# A minibinder against an SRPBCC family protein

The target is an SRPBCC family protein from Dermacoccaceae, possibly a single domain of it. Its site combines a largely nonpolar helical face with a short strand and nearby loops.

Target sequence: MCCKLLGWSVAPSVEHPPSRRASAVNSFSARNVSEETVPYDVDALWEVLTDAKTLQKLTPLVHRITPDGDRWLWEMTSVPVLNQKFKPVFTALMDFDPKKGISYSHDPARSDELVAVDGIYTLTPVDGGTHLSIDIDITARMPFPKIMGPAVRTAMTVVMTQMGNGFARNLDKHLR

Starting binder, 63 residues: ESKEEKREFVEEFLEITERFIEELKRRLKENEDGDDEAEIFKAQIKALEDKKKKIKLKFALNQ

Structure prediction before any mutation:
């Protein structure tokens, strides 16, 4: 894996608040919990959620997913958070419980990565489709002051929601 | 923490947040394509405006 991807695009795109230690890197976490019943059977949904090429195609802001066994490398495109853009790269340890659940956990051997993603997808067959429960926690090191934590987390949650909305639309087109 | 420290924190947070909102609006104006990036900027602006409003209201109610 190339170490050139630092997870940030440093763009001097703003008159910063005066030297708020803008170069200081702090850690921010955001959690997204959602549930939805979708009109697809669990087998069809499972095939999408466990195929790296399909996920790559259907998930907004994803450039490439490279599986190496249960260790999946995610390379994102340019992700805007407030006045910054960055290209996160993170390694997820995947744990598949066939047609019931998928766990993502950040690879502890990759503490050099600026983004860690941990999450659980739960699939339950129901009348007319599948109940999908999603619980994702993202921790990112970004050059924002700690006082801006609430704004940073808000922006992170917006990105996660927009990615989820886009995935849902793409999934519908794919499974139609 | 003291009431005055909390007020100064909130005022600084709101000031900096407003500067981010203004910057995002400027970028959105320059990016007329309506691409995925523009939609994220729009959503972030809306969410930050809502956050500001909630914090201002909460602070006013606790005074």
């Amino acid at each position: 894996m190339c170490c050139k991807l630092l997870g940030w695009s440093v763009a001097p795109s703003v008159e910063h608040p005066p030297s708020r230690r803008a170069s200081a890197v702090n850690s921010f976490s955001a959690r997204n919990v959602s549930e939805e019943t979708v009109p697809y059977d669990v087998d069809a949904l499972w095939e999408v959620l466990t195929d790296a090429k399909t996920l790559q195609k259907l998930t907004p802001l994803v450039h490439r997913i490279t599986p190496d066994g249960d260790r999946w490398l995610w390379e994102m495109t340019s992700v805007p958070v407030l006045n910054q853009k960055f290209k996160p790269v993170f390694t997820a340890l995947m744990d598949f419980d066939p047609k019931k659940g998928i766990s993502y956990s950040h690879d502890p051997a990759r503490s050099d990565e600026l983004v860690a993603v941990d999450g659980i997808y739960t699939l339950t067959p129901v009348d007319g489709g599948t109940h999908l429960s999603i619980d994702i926690d993202i921790t990112a090191r970004m050059p924002f002051p700690k006082i801006m934590g609430p704004a940073v987390r808000t922006a992170m949650t917006v990105v996660m929601t927009q990615m989820g909305n886009g995935f849902a639309r793409n999934l519908d087109k794919h499974l139609r | 923490e003291s009431k005055e420290e909390k007020r100064e924190f909130v005022e600084e947070f709101l000031e900096i947040t407003e500067r981010f909102i203004e910057e995002l609006k400027r970028r959105l104006k320059e990016n007329e394509d309506g691409d995925d990036e523009a939609e994220i900027f729009k959503a972030q602006i809306k969410a930050l405006e809502d956050k500001k409003k909630k914090i201002k209201l909460k602070f006013a109610l606790n005074q």

All structures here, and all verdicts on whether binding rises, falls or holds, come from computation rather than measurement.

At the start, binder helix 1 lays Phe13, Ile16 and Phe20 against the target's Met148 and its surroundings. Helix 2 runs past target Pro80 and the helical face from Ala151 to Gln162. Each design is made from the running best and compared with it.

## The target's helical face

Q: Could you please say whether E12Q is favourable for binding?

A: It is predicted to be neutral. Binder residue 12, in helix 1, rests on target Ile147 as either Glu or Gln, so its charge seems unimportant. Glu12 stays.

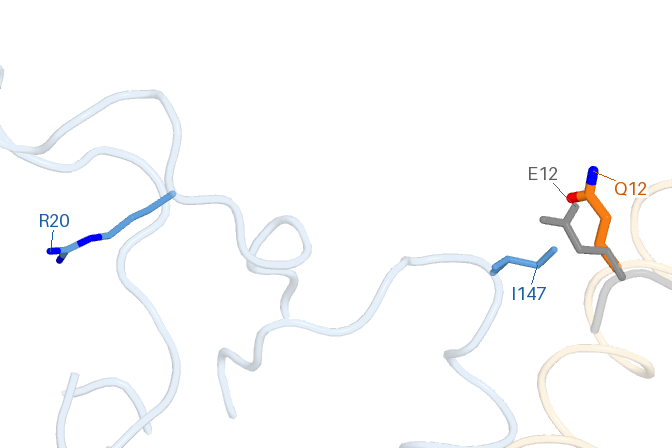
E12Q near target Arg20 and Ile147, with the old side chain gray, the new one orange and target residues blue. In every panel, a dashed line is a polar contact in that particular model; the description keeps to bonds found in a majority of the models.

Q: Would Q44L be a gain or a loss?

A: A predicted gain, and the new running best. In helix 2, Gln44 hydrogen-bonds to the backbone of target Pro80 and Leu82 and touches Ala155 and Val158. Leucine gives up those bonds but meets target Ala155, Val158 and Val159, a nonpolar patch that probably suits it better. The pose also shifts: binder Leu24 and Arg27 reach target Pro80, while binder Phe20 leaves target Leu82.

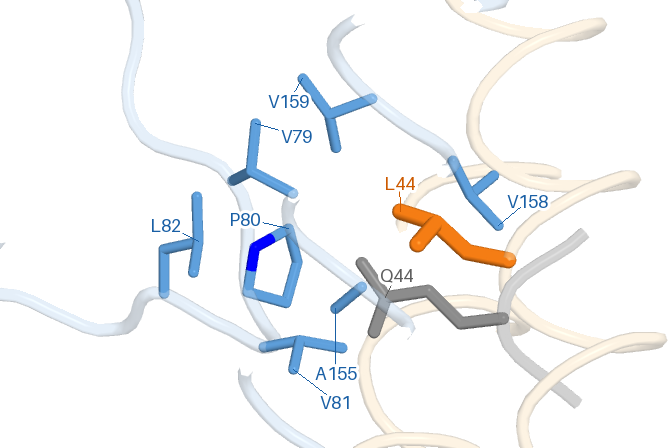
Q44L with target Pro80, Leu82, Ala155, Val158 and Val159.

Q: Is there any binding benefit from F9R?

A: Yes, a predicted benefit, and Arg9 joins the running best. Early in helix 1, Phe9 touches target Pro18 and Ile147, whereas arginine keeps only Ile147. The contacts do not explain the improvement.

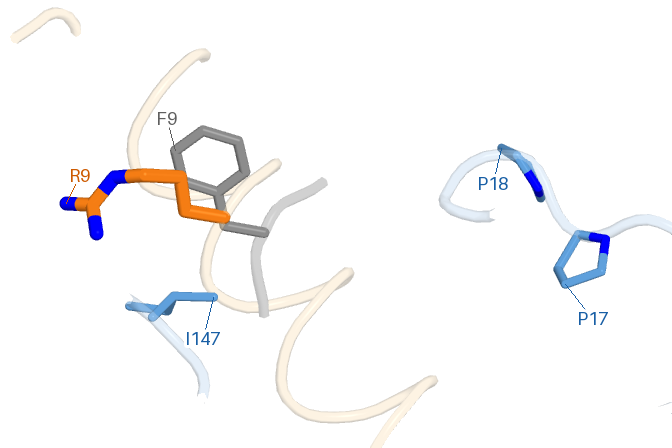
F9R with target Pro17, Pro18 and Ile147.

## Around target Pro80 and Leu82

Q: Should I prioritize E23S with I55V when choosing binders to make?

A: Yes, predicted binding rises, and both enter the running best. In helix 1, Glu23 lies against target Pro80, while serine lies against Leu82. Binder Ile40 also gains target Met163. Residue 55, in helix 2, has no lasting target contact either way. A small, uncharged residue 23 may suit these nonpolar neighbours, but neither replacement can be credited alone.

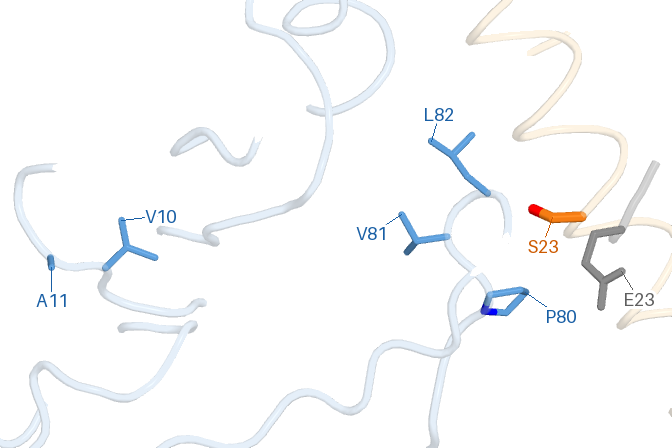
E23S with target Pro80, Val81 and Leu82.

Q: Is R19K likely to gain or lose affinity?

A: Likely neither; predicted affinity holds. Arg19 in helix 1 leans on target Leu82, which lysine only grazes, and binder Arg9 loses target Ile147. Neither contact appears essential. Arg19 stays.

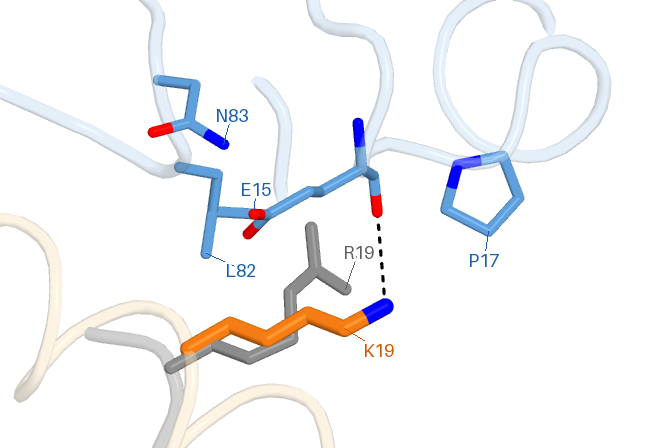
R19K with target Glu15, Pro17, Leu82 and Asn83.

Q: Does S23W raise binding?

A: It doesn't; it lowers predicted binding sharply. Tryptophan trades serine's contact with target Leu82 for Pro80. Meanwhile binder Arg19, Phe20 and Leu24 lose target Leu82, Phe144 and Pro80, respectively. The bulky ring probably disturbs how helix 1 sits. Ser23 stays.

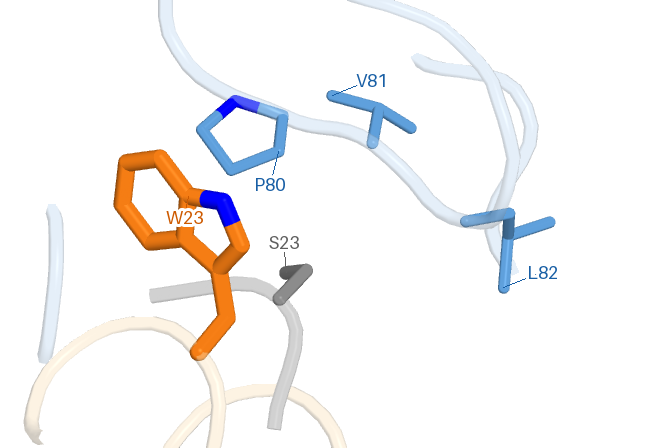
S23W with target Pro80, Val81 and Leu82.

## The later turns of helix 2

Q: Could you say whether L48F is a favourable change?

A: No, it is predicted to be unfavourable. Leu48 touches target Ala151, and phenylalanine adds Met148 and Ala155. Despite some new contacts elsewhere, binder Leu24 and Arg27 lose their packing on target Pro80, and binder Leu44 loses target Val158. The ring may make room for itself at their expense. Leu48 stays.

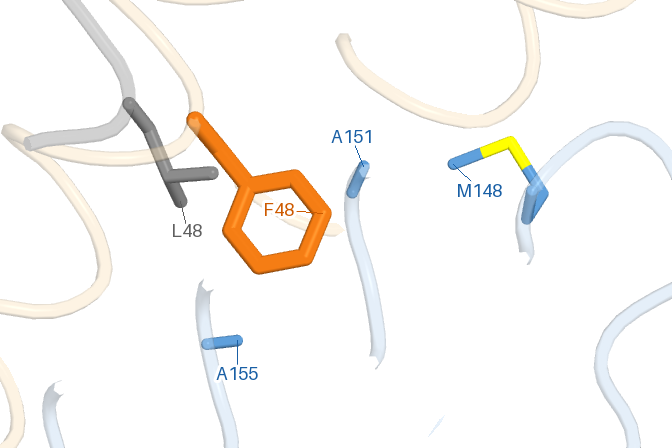
L48F with target Met148, Ala151 and Ala155.

Q: Would K58D with F59Y be a gain or a loss?

A: Neither one, by prediction. Both positions lie late in helix 2 and make no consistent target contact before or after, which probably explains why a charge reversal and an added hydroxyl pass unnoticed. Neither is kept.

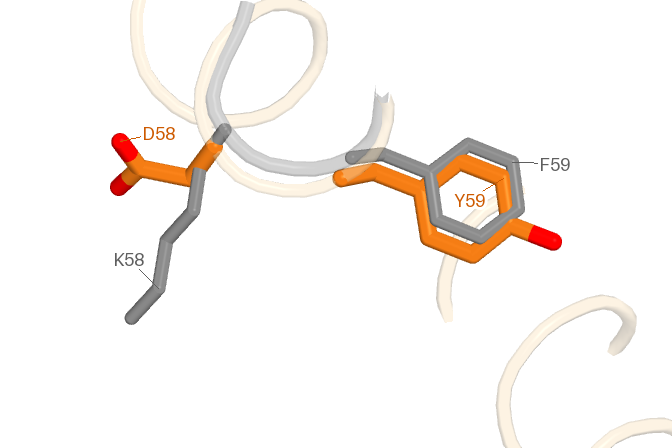
K58D and F59Y, with no target residue close enough to draw.

## Along helix 1

Q: Any binding benefit from S23A?

A: No predicted benefit, and no harm. Alanine touches target Pro80 in place of Leu82. Binder Arg9 loses target Ile147, and binder Arg27 loses its hydrogen bond to target Ser78. Since tryptophan also moves to Pro80 but fares badly, small size seems to matter more than the partner or the hydroxyl. Ser23 stays.

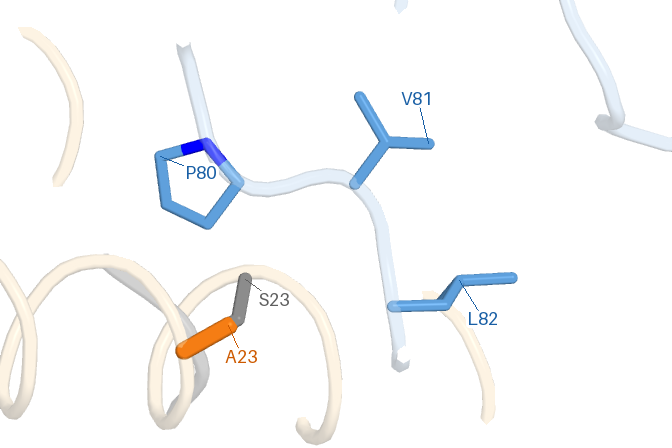
S23A with target Pro80, Val81 and Leu82.

Q: Should I prioritize R26K?

A: There is no particular reason to; predicted binding is unchanged. Arg26 only brushes target Leu82, and lysine has no persistent contact, so little seems to be at stake. Arg26 stays.

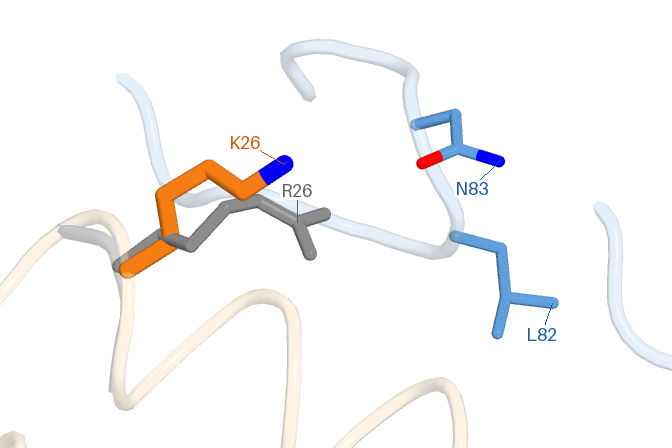
R26K with target Leu82 and Asn83.

Q: Is I16L likely to gain or lose affinity?

A: Likely neither; affinity is expected to hold. Ile16 nestles among target Leu82, Phe144, Pro145 and Met148. Leucine keeps all but Phe144, and its similar size and nonpolar character apparently suffice. Ile16 stays.

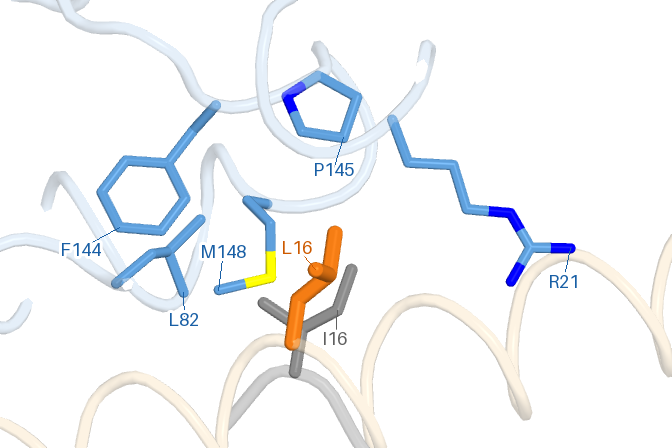
I16L with target Leu82, Phe144, Pro145 and Met148.

Q: Does R27K raise binding?

A: It doesn't; predicted binding is flat. Arg27 lies on target Pro80 and hydrogen-bonds to the backbone of Ser78. Lysine keeps only the packing, suggesting that the bond is dispensable, as with S23A. Arg27 stays.

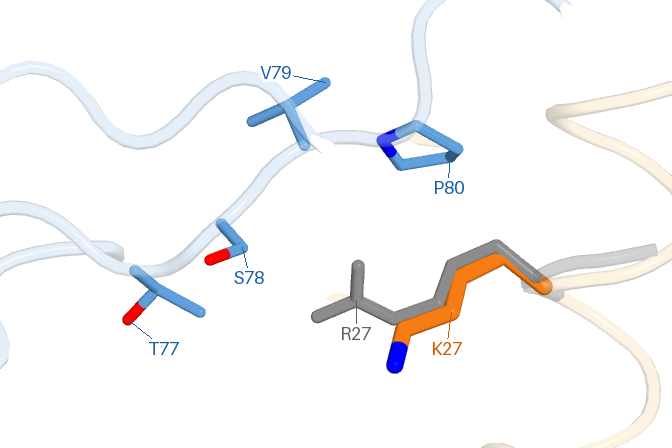
R27K with target Thr77, Ser78, Val79 and Pro80.

Q: Could you tell me whether E12S is favourable?

A: The prediction is neither favourable nor harmful. In the running best, Glu12 only skims target Pro145 and Ile147, and serine just skims Ile147. Together with E12Q, this suggests a tolerant edge position. Glu12 stays.

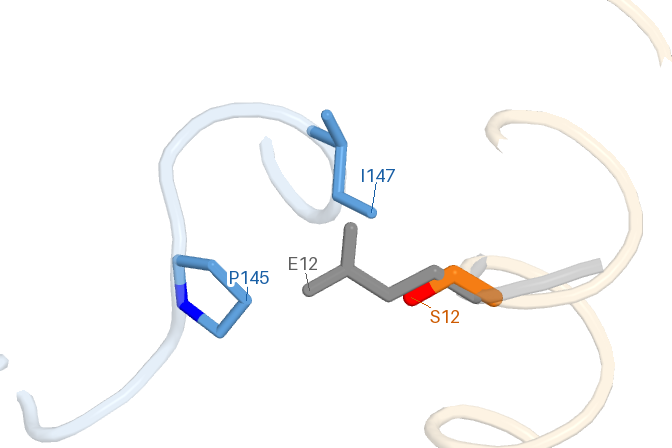
E12S with target Pro145 and Ile147.

## Across both binder helices

Q: Would L44N be a gain or a loss?

A: A large predicted loss. Asparagine keeps target Ala155 but loses Val158 and Val159. The pose shifts, moving binder Phe20 onto target Leu82 and Asn83 and taking binder Ile16 off target Phe144 and Pro145. Both amides tried here trail leucine, which suggests that this patch wants a nonpolar partner. Leu44 stays.

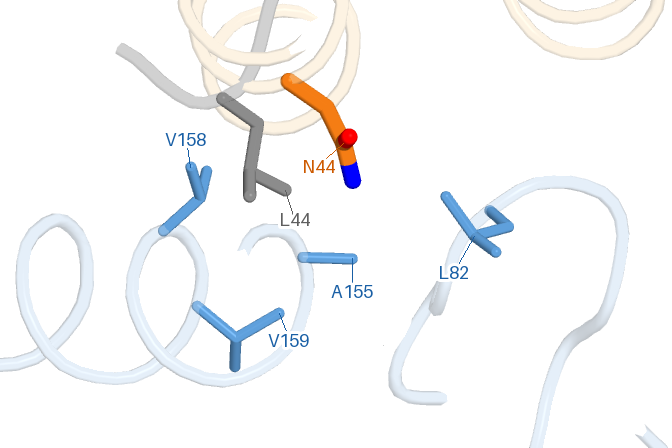
L44N with target Leu82, Ala155, Val158 and Val159.

Q: Any binding benefit from L24Y?

A: None; it is a predicted liability. Leu24 in helix 1 sits against target Pro80, which tyrosine hardly reaches, and binder Ile40 loses target Val159 and Met163. The larger, more polar ring may fit poorly enough to unsettle helix 2. Leu24 stays.

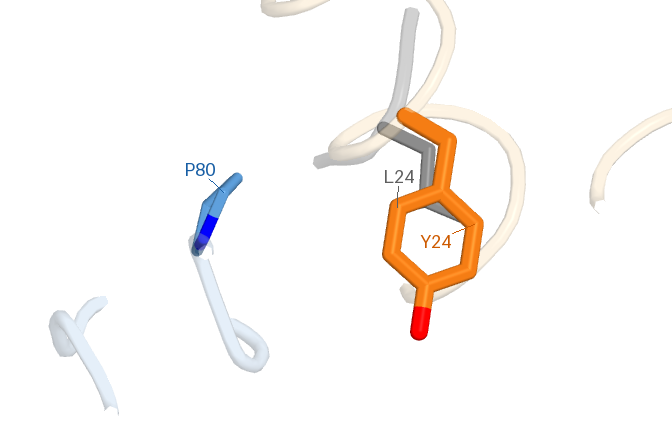
L24Y with target Pro80.

Q: Should I prioritize R19Q with K54A?

A: No, deprioritize it; predicted binding falls steeply, and the model cannot place this design reliably. Beforehand, Arg19 touches target Leu82, while Lys54 in helix 2 has no regular target contact. Each replacement removes a positive charge, but without a trustworthy pose or separate variants the cause remains unknown. Neither is kept.

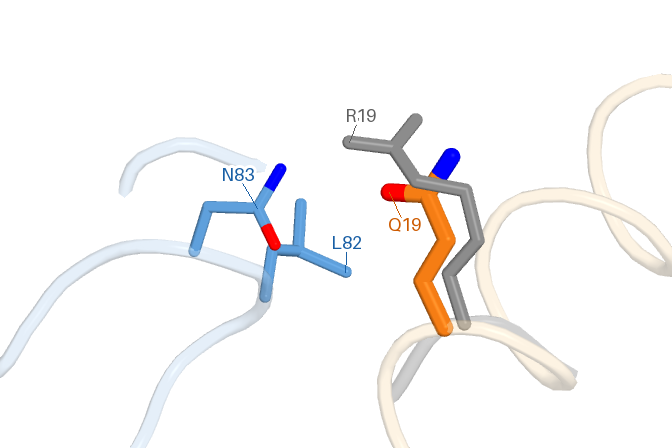
R19Q laid onto the earlier design's pose, with target Leu82 and Asn83.

Q: Is A47Y likely to gain or lose affinity?

A: Likely neither; modelled affinity holds. Ala47 in helix 2 scarcely meets target Thr154 and Val158, whereas tyrosine covers both along with Ala151 and Ala155. Binder Glu37 gains a hydrogen bond to the backbone of target Leu61. However, binder Leu44 loses target Val158 and binder Leu48 loses target Ala151, so the ring may mostly take over its neighbours' work. Ala47 stays.

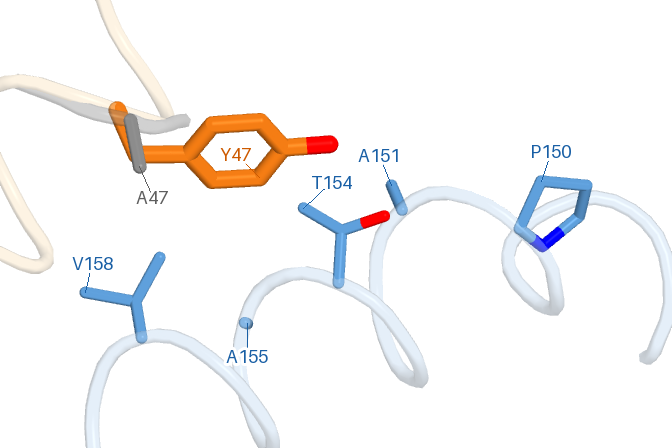
A47Y with target Ala151, Thr154, Ala155 and Val158.

Q: Does E37Q raise binding?

A: It doesn't; computed binding is level. Residue 37 in helix 2 touches target Leu61 with or without its charge, and a new contact between binder Phe20 and target Val81 brings no evident advantage. Glu37 stays.

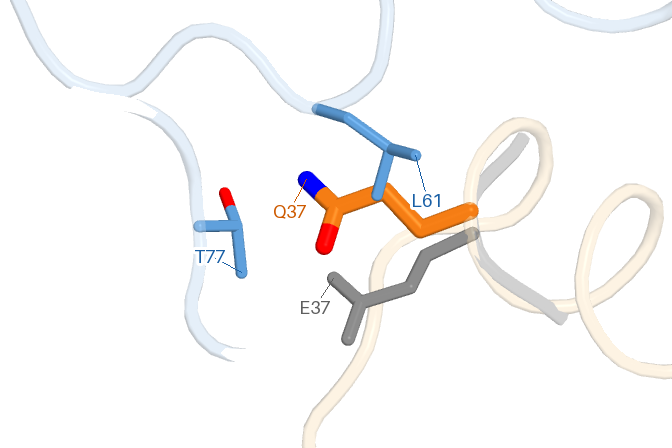
E37Q with target Leu61 and Thr77.

## What this target wants from a binder

The best design overall carries F9R, E23S, Q44L and I55V. It is predicted to bind far better than the start, with a confidently modelled interface.

Final binder: ESKEEKRERVEEFLEITERFIESLKRRLKENEDGDDEAEIFKALIKALEDKKKKVKLKFALNQ

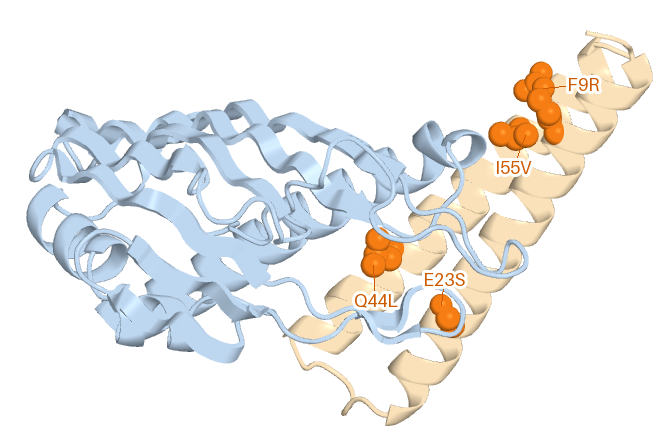
The final complex, with the target pale blue, the binder pale orange and side chains that differ from the start as orange spheres.

The predictions favour a nonpolar core. On binder helix 2, that means leucine at 44 against target Ala155, Val158 and Val159, and leucine at 48 against target Ala151. On helix 1, it means isoleucine or leucine at 16 near target Pro145 and Met148, leucine at 24 on target Pro80, and a small serine or alanine at 23. Arginine is favoured over phenylalanine at 9, for unclear reasons.

Other contacts are modelled but untested by replacement. Binder Phe13 and Phe20 cover the target's Phe144 to Ala151 region, and binder Ile40 meets target Leu61, Val159, Gln162 and Met163. Binder Asp36 forms a salt bridge with target Arg169 and a hydrogen bond with Asn170.

Binder positions 12, 26, 27, 37, 47, 58 and 59 tolerate the replacements tried, without predicted gain. The predictions argue against amides at 44, the aromatic rings tried at 23, 24 and 48, and R19Q combined with K54A. They favour side chains that fit while leaving their neighbours' packing intact.